The target is an HPt domain-containing protein from Eubacteriales, and the binder is a nanobody.

Target sequence: MGLFEDLKQLDVDVDGGLKRIGGNEGLYKRLLNTFVKAMKAQQISPDFNTSDYEDVKEKAHAIKGTSGNLSITPVFEAYSQIMDLLRAEKPEEANEVLKKIIPVQDEIIACIEKYAE
Starting nanobody sequence: QVQLVESGGGLVQAGGSLRLSCAASRSISSALLIGWYRQAPGKQRELVADIDFMGDPRYADSVKGRFTIARDNAKNTAYLQMNSLKPEDTAVYYCNALDPEGPRFQLWGQGTQVTVSS

Predicted starting complex, target first:
């Protein structure tokens, strides 16, 4: 019922995220709203330049860090994979992972925004 | 261990200004939230202001419009600019950081005294 149940259905590790911050539900909700702002600020185009992707690496690193700190597991795992592929100089494969995570992360963002007041 | 050290407190006349600093011994870029609480003798500790990892501040109603919080990750420091001070602002001011990478949920400074004379 509500935000946390909907996020769990999207595979967000809500219980893990709450544990990281001492069980404070109000604080977790506030930080989830901040996560949405961070995601919008760090957007990576699925058309990024595969010959010059240092900016993409910086954004992917930031998204990986933020999603990991809040236990937003699907986003963390996808951007961990994207970072691994970019460091291995495989930007086309990283872009394929990016294309697949975008609808998932958009669903998570929309879920959080639905309950934002 | 990360340590938070407050400075900038002191005695000031009503209507005056002070700027508090909270210096961290290590990077604060991982801190999800940094803020200031205050406690007057015999009173409960109350939130004054905090600022999240995207730089969005929150203020207690009693200080809104008079106090400004800022965060400078490059200097590992948070600031509280306090203008139009009132005797009611007299308290010990504590810096607080929420750092999920530390061994504790929250980190607290030792506090700095602010005294506003009428």
């Amino acid at each position: 019922m509500g935000l946390f149940e909907d996020l769990k259905q999207l595979d967000v590790d809500v219980d893990g995220g709450l544990k990281r911050i001492g069980g404070n539900e109000g604080l977790y909700k506030r930080l989830l709203n901040t996560f949405v702002k961070a995601m919008k600020a760090q957007q990576i185009s699925p058309d990024f330049n595969t010959s010059d992707y240092e900016d993409v690496k910086e954004k992917a690193h930031a998204i990986k860090g933020t999603s990991g700190n809040l236990s937003i597991t699907p986003v963390f795992e996808a951007y961990s994979q994207i970072m691994d592929l970019l460091r291995a100089e495989k930007p086309e494969e990283a872009n394929e992972v990016l294309k697949k995570i975008i609808p998932v992360q958009d669903e998570i963002i929309a879920c959080i925004e639905k309950y934002a007041e | 261990q990360v340590q938070l050290v407050e400075s900038g407190g002191g005695l000031v006349q009503a209507g005056g200004s002070l700027r508090l600093s909270c210096a961290a011994s290590r990077s604060i870029s991982s801190a999800l939230l940094i803020g200031w609480y205050r406690q007057a003798p015999g009173k409960q500790r109350e939130l004054v202001a905090d600022i999240d990892f995207m730089g969005d501040p929150r203020y207690a109603d009693s200080v809104k419009g008079r106090f400004t919080i800022a965060r400078d990750n490059a200097k590992n420091t948070a600031y509280l600019q306090m203008n139009s001070l009132k005797p009611e602002d007299t308290a010990v001011y504590y810096c607080n950081a929420l750092d999920p990478e530390g061994p504790r949920f929250q980190l607290w400074g030792q506090g700095t005294q602010v005294t506003v004379s009428s």

Residues are numbered sequentially along each chain shown. All structures, contacts and effects on binding described here come from computational prediction; none was measured in a laboratory.

## Mutant 1: L32Y + D52K

Two binder loops change at once. In CDR1, Leu32 rests against the target's Leu31; in CDR2, Asp52 hydrogen-bonds to the target's Thr34 and lies against it. L32Y brings in a larger ring with a hydroxyl, and D52K swaps a negative charge for a positive one. The double mutant is predicted to weaken binding severely, so the starting design remains the best design so far. The model no longer places either new residue reliably on the target. One likely factor is the lysine's charge, which is unsuited to a surface carrying the target's Arg30 and Lys37, but the two mutations are not separated.

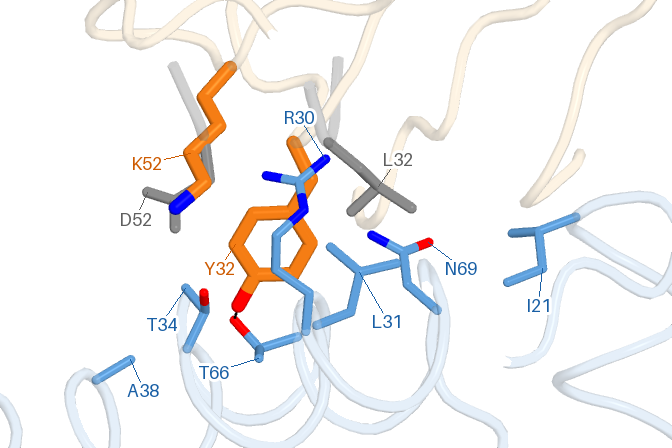
L32Y + D52K near target residues Leu31, Thr34 and Thr66, with the old side chains in gray, the new ones in orange and the target's residues in blue. Here and below, any dashes link polar atoms that lie close in one sampled model; the text goes by what most predictions agree on, which may be fewer bonds.

## Mutant 2: R58L

Arg58, in CDR2, lies along the target's Arg30, placing two positive charges close together. R58L substitutes an uncharged, greasy side chain. The mutant is predicted to be beneficial and becomes the best design so far. Leu58 still packs against Arg30, so the contact survives while the charge does not. Relief from repulsion between like charges is the probable reason.

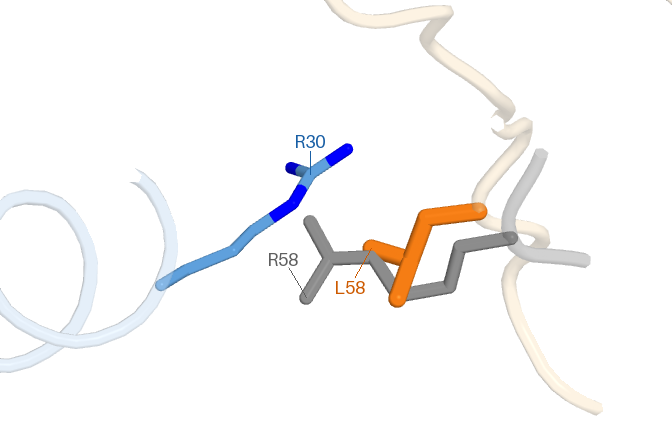
R58L beside the target's Arg30.

## Mutant 3: L98F + P100I

Both mutations fall in CDR3. Leu98 touches the target's Ile21, and Pro100 touches Asn69. L98F adds an aromatic ring, while P100I replaces a rigid proline with a branched aliphatic chain. By the score this mutant is superior, and it is carried forward.

The binder shifts on the target. Phe98 now meets Leu27 and Leu31, and Ile100 meets Gly65 and Thr66. Elsewhere, Leu32 gains Thr34 and Thr66, and Leu33 exchanges Leu27 for Arg30; Asp52 loses its hydrogen bond to Thr34, and Phe53 leaves Leu31. More nonpolar contact from CDR3 may explain the gain, though the pair shares the credit.

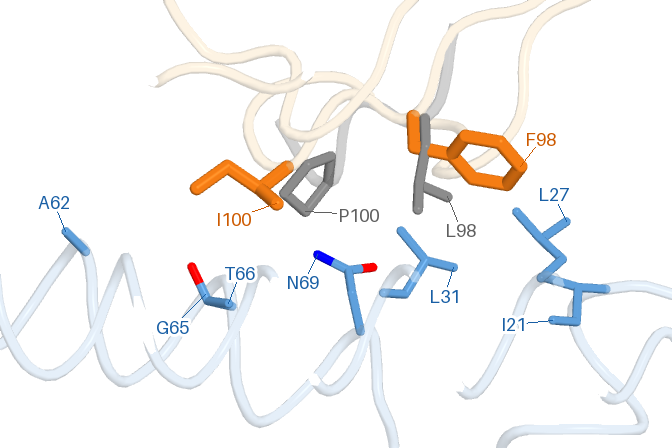
L98F + P100I near target residues Leu27, Leu31, Gly65 and Thr66, with the old binder laid onto the new pose.

## Mutant 4: L33F + F105E

Leu33, in CDR1, packs against the target's Arg30 and Leu31. Phe105, in CDR3, covers Leu31, Asn69 and Leu70. L33F enlarges the first side chain; F105E turns the second from an aromatic ring into a negative charge. The model makes this mutant much less likely to bind, and the best design so far stands. Neither new residue has a dependable position on the target. A charge facing Leu31 and Leu70 is a plausible cause, but L33F could contribute too.

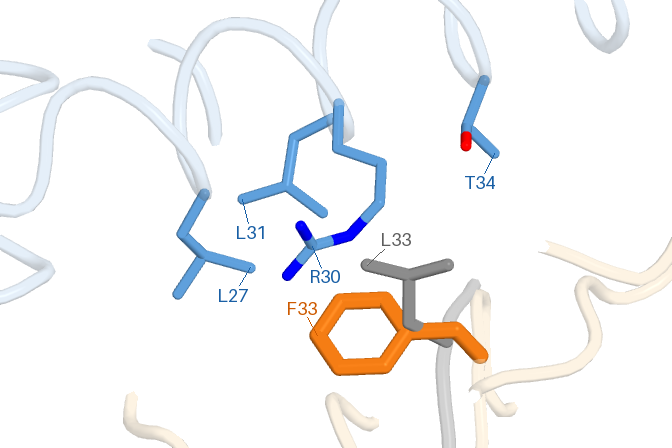
L33F near target residues Leu27, Arg30, Leu31 and Thr34.

## Mutant 5: F105Y

Here Phe105 changes alone. F105Y keeps the aromatic ring that covers the target's Leu31, Asn69 and Leu70, and adds a hydroxyl. The mutation is expected to reduce affinity, so Phe105 is retained. Tyr105 keeps only its contact with Asn69, losing both leucines. The added polarity probably suits this greasy part of the site poorly.

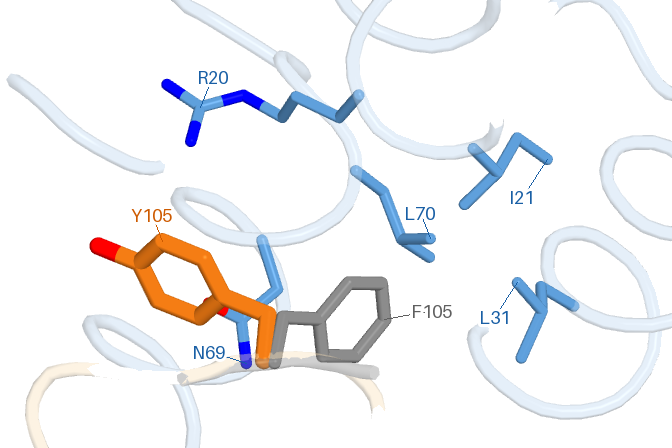
F105Y near target residues Leu31, Asn69 and Leu70.

## Mutant 6: Q106N

Next door in CDR3, Gln106 makes only marginal contact with the target's Arg20, Ile21 and Leu27. Q106N shortens the side chain but keeps its amide. The mutation is predicted to be roughly neutral and is not carried forward. Asn106 grazes Arg20 and Ile21, while neighboring Phe105 picks up Ile21. With so little contact at stake, a small change in length would be expected to matter little.

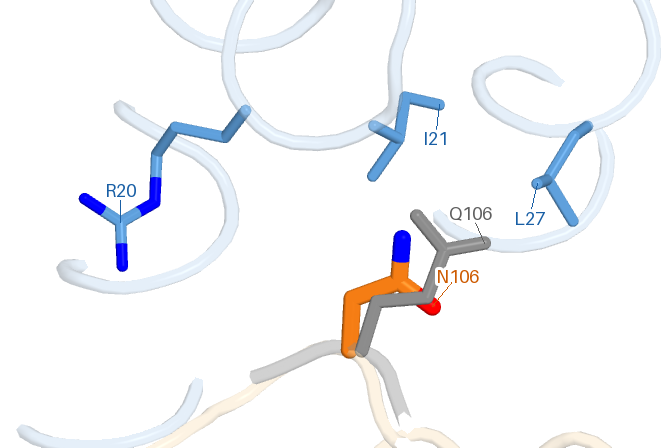
Q106N near target residues Arg20, Ile21 and Leu27.

## Mutant 7: D52A + P57Y

In the best design so far, Asp52 forms a salt bridge with the target's Lys37, and Pro57, also in CDR2, just reaches Arg30. D52A removes the acidic group; P57Y introduces a large aromatic ring. Together they make the mutant far inferior by the score, and both are dropped. The model finds no reliable placement for either residue. Losing the negative charge opposite Lys37 may be part of the problem, but Tyr57 cannot be cleared.

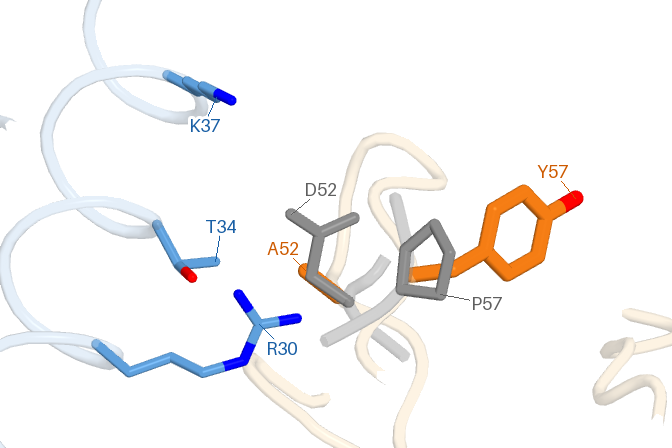
D52A + P57Y near target residues Arg30, Thr34 and Lys37.

## Mutant 8: L58V

Position 58 is revisited with L58V, which trims the side chain packed against the target's Arg30 but leaves it nonpolar. The predicted effect is about neutral, and Leu58 stays. Val58 still packs on Arg30. Other parts of the binder gain contacts: Asp52 bridges to Arg30, Glu101 hydrogen-bonds to His61, and Phe105 touches Ile21. The contacts do not explain why these additions bring no predicted benefit.

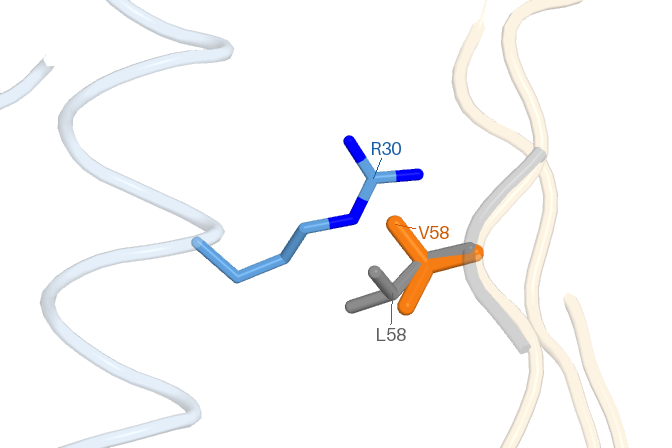
L58V beside the target's Arg30.

## Mutant 9: L33G + F105Y

Leu33 packs on the target's Arg30 and Leu31, and Phe105 on Leu31, Asn69 and Leu70. L33G strips away the first side chain, while F105Y adds a hydroxyl to the second. Binding is predicted to weaken drastically, leaving the best design so far unchanged. Neither residue can be placed with confidence. Since F105Y alone has a milder predicted cost, the loss of Leu33's nonpolar bulk probably adds to the damage.

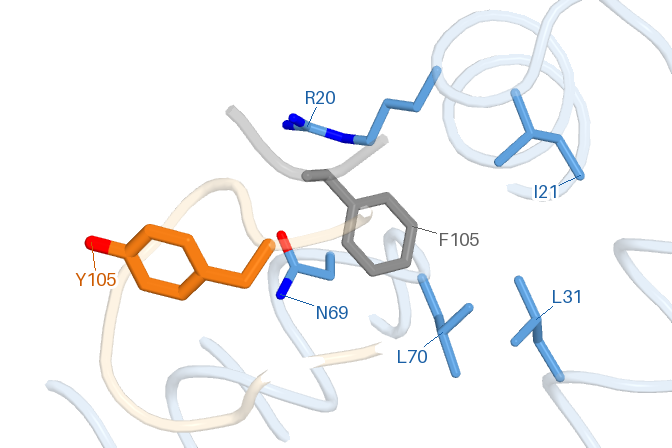
F105Y near target residues Ile21, Leu31, Asn69 and Leu70.

## Mutant 10: D50N + M54Q

Both positions are in CDR2. Asp50 forms a salt bridge with the target's Arg30, and Met54 lies against Lys37. D50N removes a charge but keeps a polar side chain; M54Q replaces a greasy chain with a polar one. The pair scores about level with the best design so far and is not adopted. Asn50 hydrogen-bonds to Arg30, Gln54 still packs on Lys37, and Phe105 gains Ile21. The retained polar contact may cushion the loss of charge, although a balance between opposing effects is also possible.

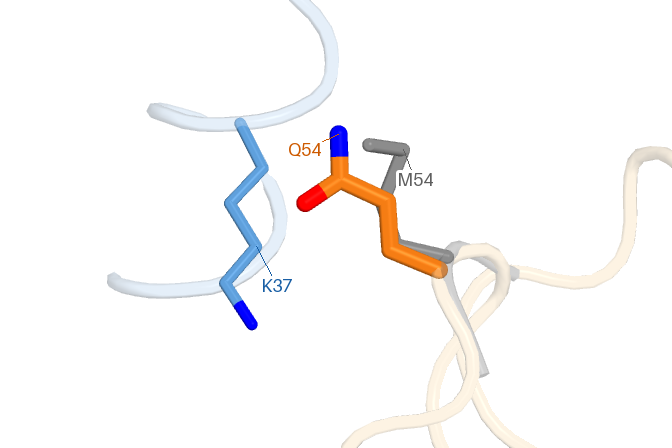
M54Q beside the target's Lys37.

## Mutant 11: F53A + D56Y

Phe53, in CDR2, covers the target's Thr34, Lys37 and Ala38. Nearby, Asp56 forms a salt bridge with Lys37, while its backbone hydrogen-bonds to Arg30. F53A removes the aromatic ring, and D56Y trades an acid for one. This mutant is much less likely to bind, by the model, and neither mutation is kept. Ala53 has no lasting contact with the target. Tyr56 keeps the backbone hydrogen bond and packs on Lys37, but without a salt bridge. Lost nonpolar cover and lost charge pairing could both contribute.

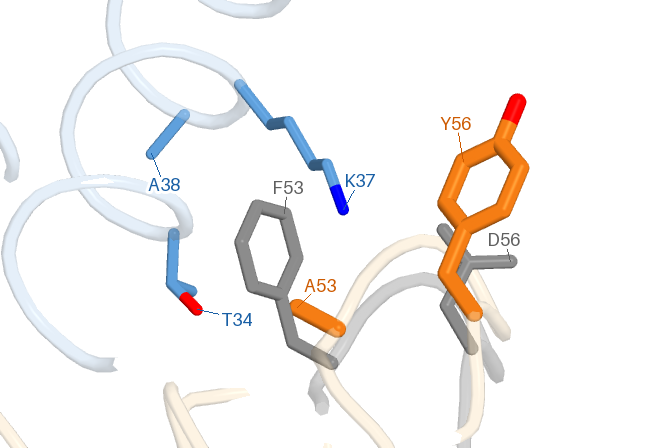
F53A + D56Y near target residues Thr34, Lys37 and Ala38.

## Mutant 12: I100F

Ile100, in CDR3, packs on the target's Gly65 and Thr66. I100F makes the side chain larger and aromatic. The model sees little difference in binding, and Ile100 remains. Phe100 packs on Ala62 and Gly65, and its backbone hydrogen-bonds to Asn69. This patch appears able to accept either nonpolar shape.

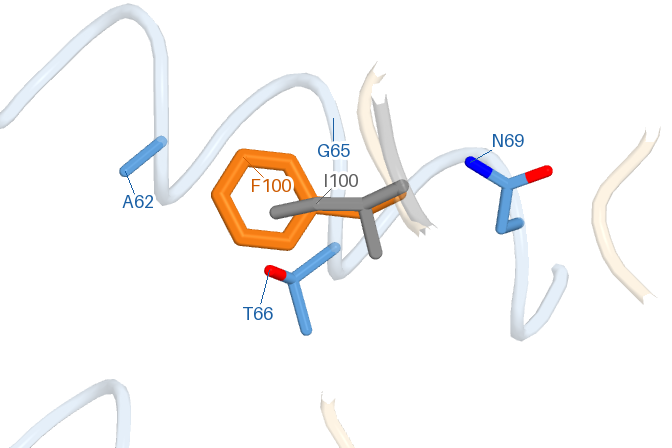
I100F near target residues Ala62, Gly65, Thr66 and Asn69.

## Mutant 13: S29K + M54Q

M54Q returns, now with S29K in CDR1. Met54 packs on the target's Lys37, whereas Ser29 has no stable contact with the target. The pair is expected to enhance affinity and becomes the best design so far. Gln54 packs on Lys37 as methionine did, and Lys29 still has no stable contact. The contacts therefore do not account for the gain, nor do they show which mutation deserves credit.

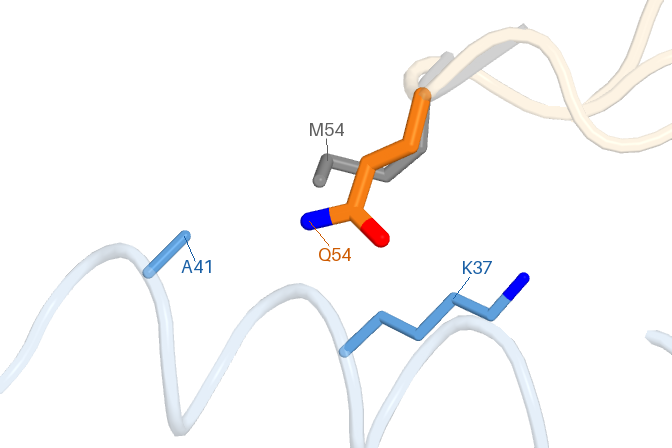
M54Q near target residues Lys37 and Ala41.

## Mutant 14: D52E + F53D

Asp52 is bridged to the target's Lys37, and Phe53 covers Thr34, Lys37 and Ala38. D52E lengthens the acid by one carbon; F53D replaces the ring with a short, charged chain. The combination is predicted to be strongly deleterious and is rejected. Glu52 forms salt bridges with both Arg30 and Lys37, yet Asp53 has no stable contact, and Gln54 loses Lys37. As the acid at 52 keeps its pairing, the missing aromatic cover at 53 is the likelier weakness, though this remains unisolated.

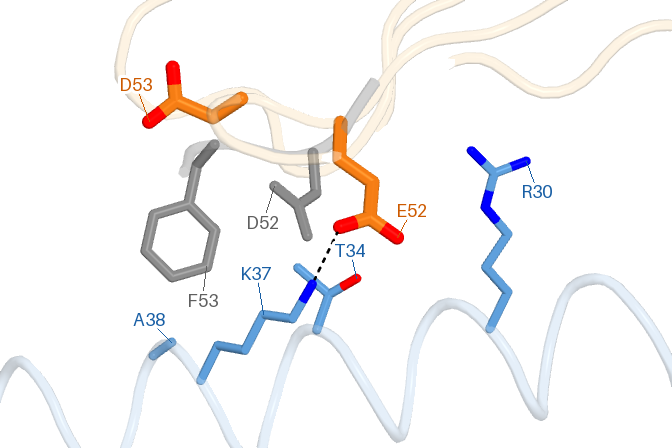
D52E + F53D near target residues Arg30, Thr34, Lys37 and Ala38.

## Mutant 15: L58Q

L58Q puts a polar but uncharged side chain where Leu58 packs on the target's Arg30. It is neither clearly superior nor clearly inferior by the score, so Leu58 is kept. Gln58 also packs on Arg30. Leucine, valine and glutamine thus perform alike, which suggests that lacking a positive charge matters more here than being greasy.

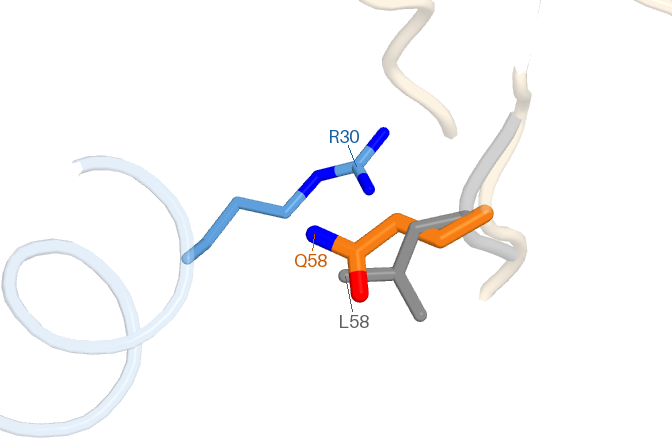
L58Q beside the target's Arg30.

## Mutant 16: L32W + D50G

Leu32 packs on the target's Leu31 and Thr66, while Asp50 holds a salt bridge with Arg30. L32W installs a much bulkier aromatic group, and D50G removes a side chain altogether. Predicted binding falls sharply, and the best design so far is unchanged. Trp32 reaches Thr34, Phe35, Ala38 and Leu70, but Gly50 makes no stable contact. Asp56 loses its backbone hydrogen bond to Arg30, Ile100 loses Gly65, and Phe105 loses Leu31. Tryptophan's size and the missing acid are both credible causes.

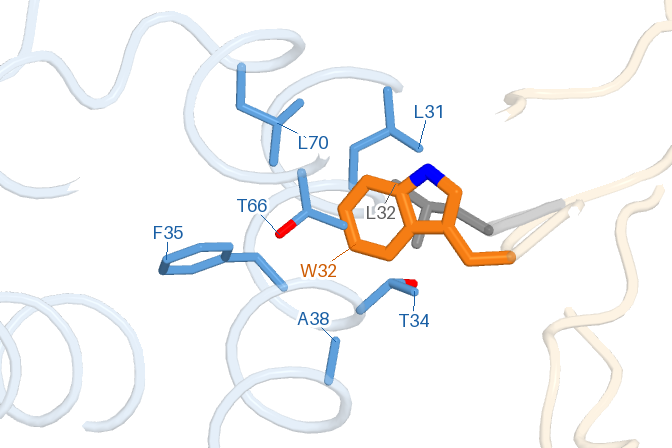
L32W near target residues Thr34, Phe35, Ala38 and Leu70.

## Mutant 17: F98L + Q106M

In CDR3, Phe98 packs on the target's Leu27 and Leu31, and Gln106 lightly touches Arg20, Ile21 and Leu27. F98L restores the smaller aliphatic chain, and Q106M supplies a flexible, greasy one. The net predicted effect is close to nil, and neither is adopted. Leu98 keeps Leu31 but not Leu27, while Met106 packs on Ile21. Nonpolar contact gained at one position may offset that lost at the other.

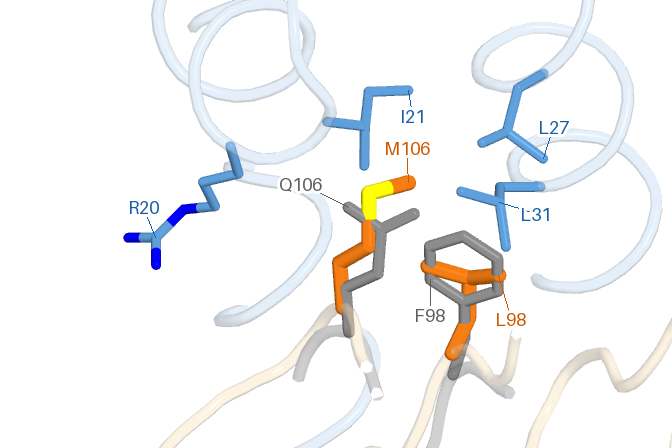
F98L + Q106M near target residues Ile21, Leu27 and Leu31.

## Mutant 18: D52N

D52N changes only the residue that forms a salt bridge with the target's Lys37, replacing the acid with a neutral amide of similar size. The mutation is predicted to be deleterious, so Asp52 stays. Asn52 makes only slight contact with Arg30, Thr34 and Lys37. Because size hardly changes, the lost negative charge is the likeliest reason.

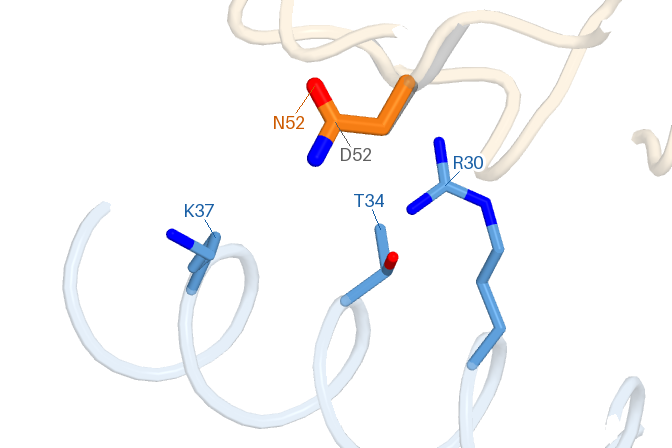
D52N near target residues Arg30, Thr34 and Lys37.

## The best design overall

The best design is the S29K + M54Q mutant, which also carries R58L, L98F and P100I. The model ranks it far above the starting nanobody, with a confidently predicted interface.

Final nanobody sequence: QVQLVESGGGLVQAGGSLRLSCAASRSIKSALLIGWYRQAPGKQRELVADIDFQGDPLYADSVKGRFTIARDNAKNTAYLQMNSLKPEDTAVYYCNAFDIEGPRFQLWGQGTQVTVSS

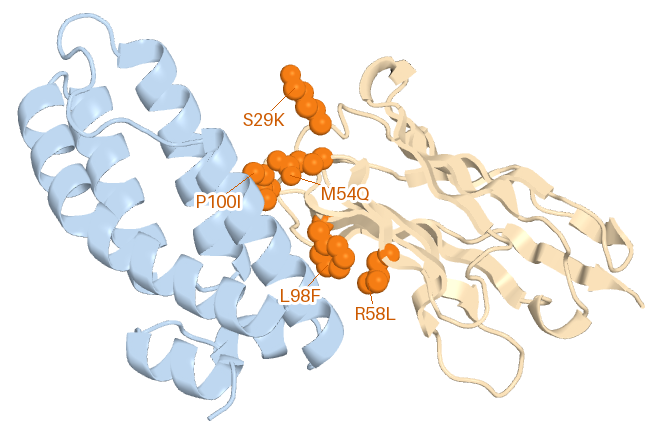
The whole final complex, with the target in pale blue, the binder in pale orange and the side chains that differ from the start as orange spheres.

## What this target wants from a binder

The predictions favor acids facing the target's Arg30 and Lys37. The clearest case is position 52, where even asparagine is costly. Asp50 and Asp56 also pair with these residues, but their replacements were tested only in combination; Asn50 was tolerated alongside M54Q. Position 58 should avoid arginine, while leucine, valine and glutamine serve about equally.

Around Leu31 and Leu70, the predictions favor nonpolar side chains. Phe105 is preferred to tyrosine. Leu32, Leu33 and Phe53 also appear important, though each was changed only alongside another residue. Position 100 accepts isoleucine or phenylalanine, and position 98 probably accepts phenylalanine or leucine. Position 106 tolerates asparagine and, in combination, methionine. Lys29 with Gln54 is favored as a pair, for reasons the contacts leave open.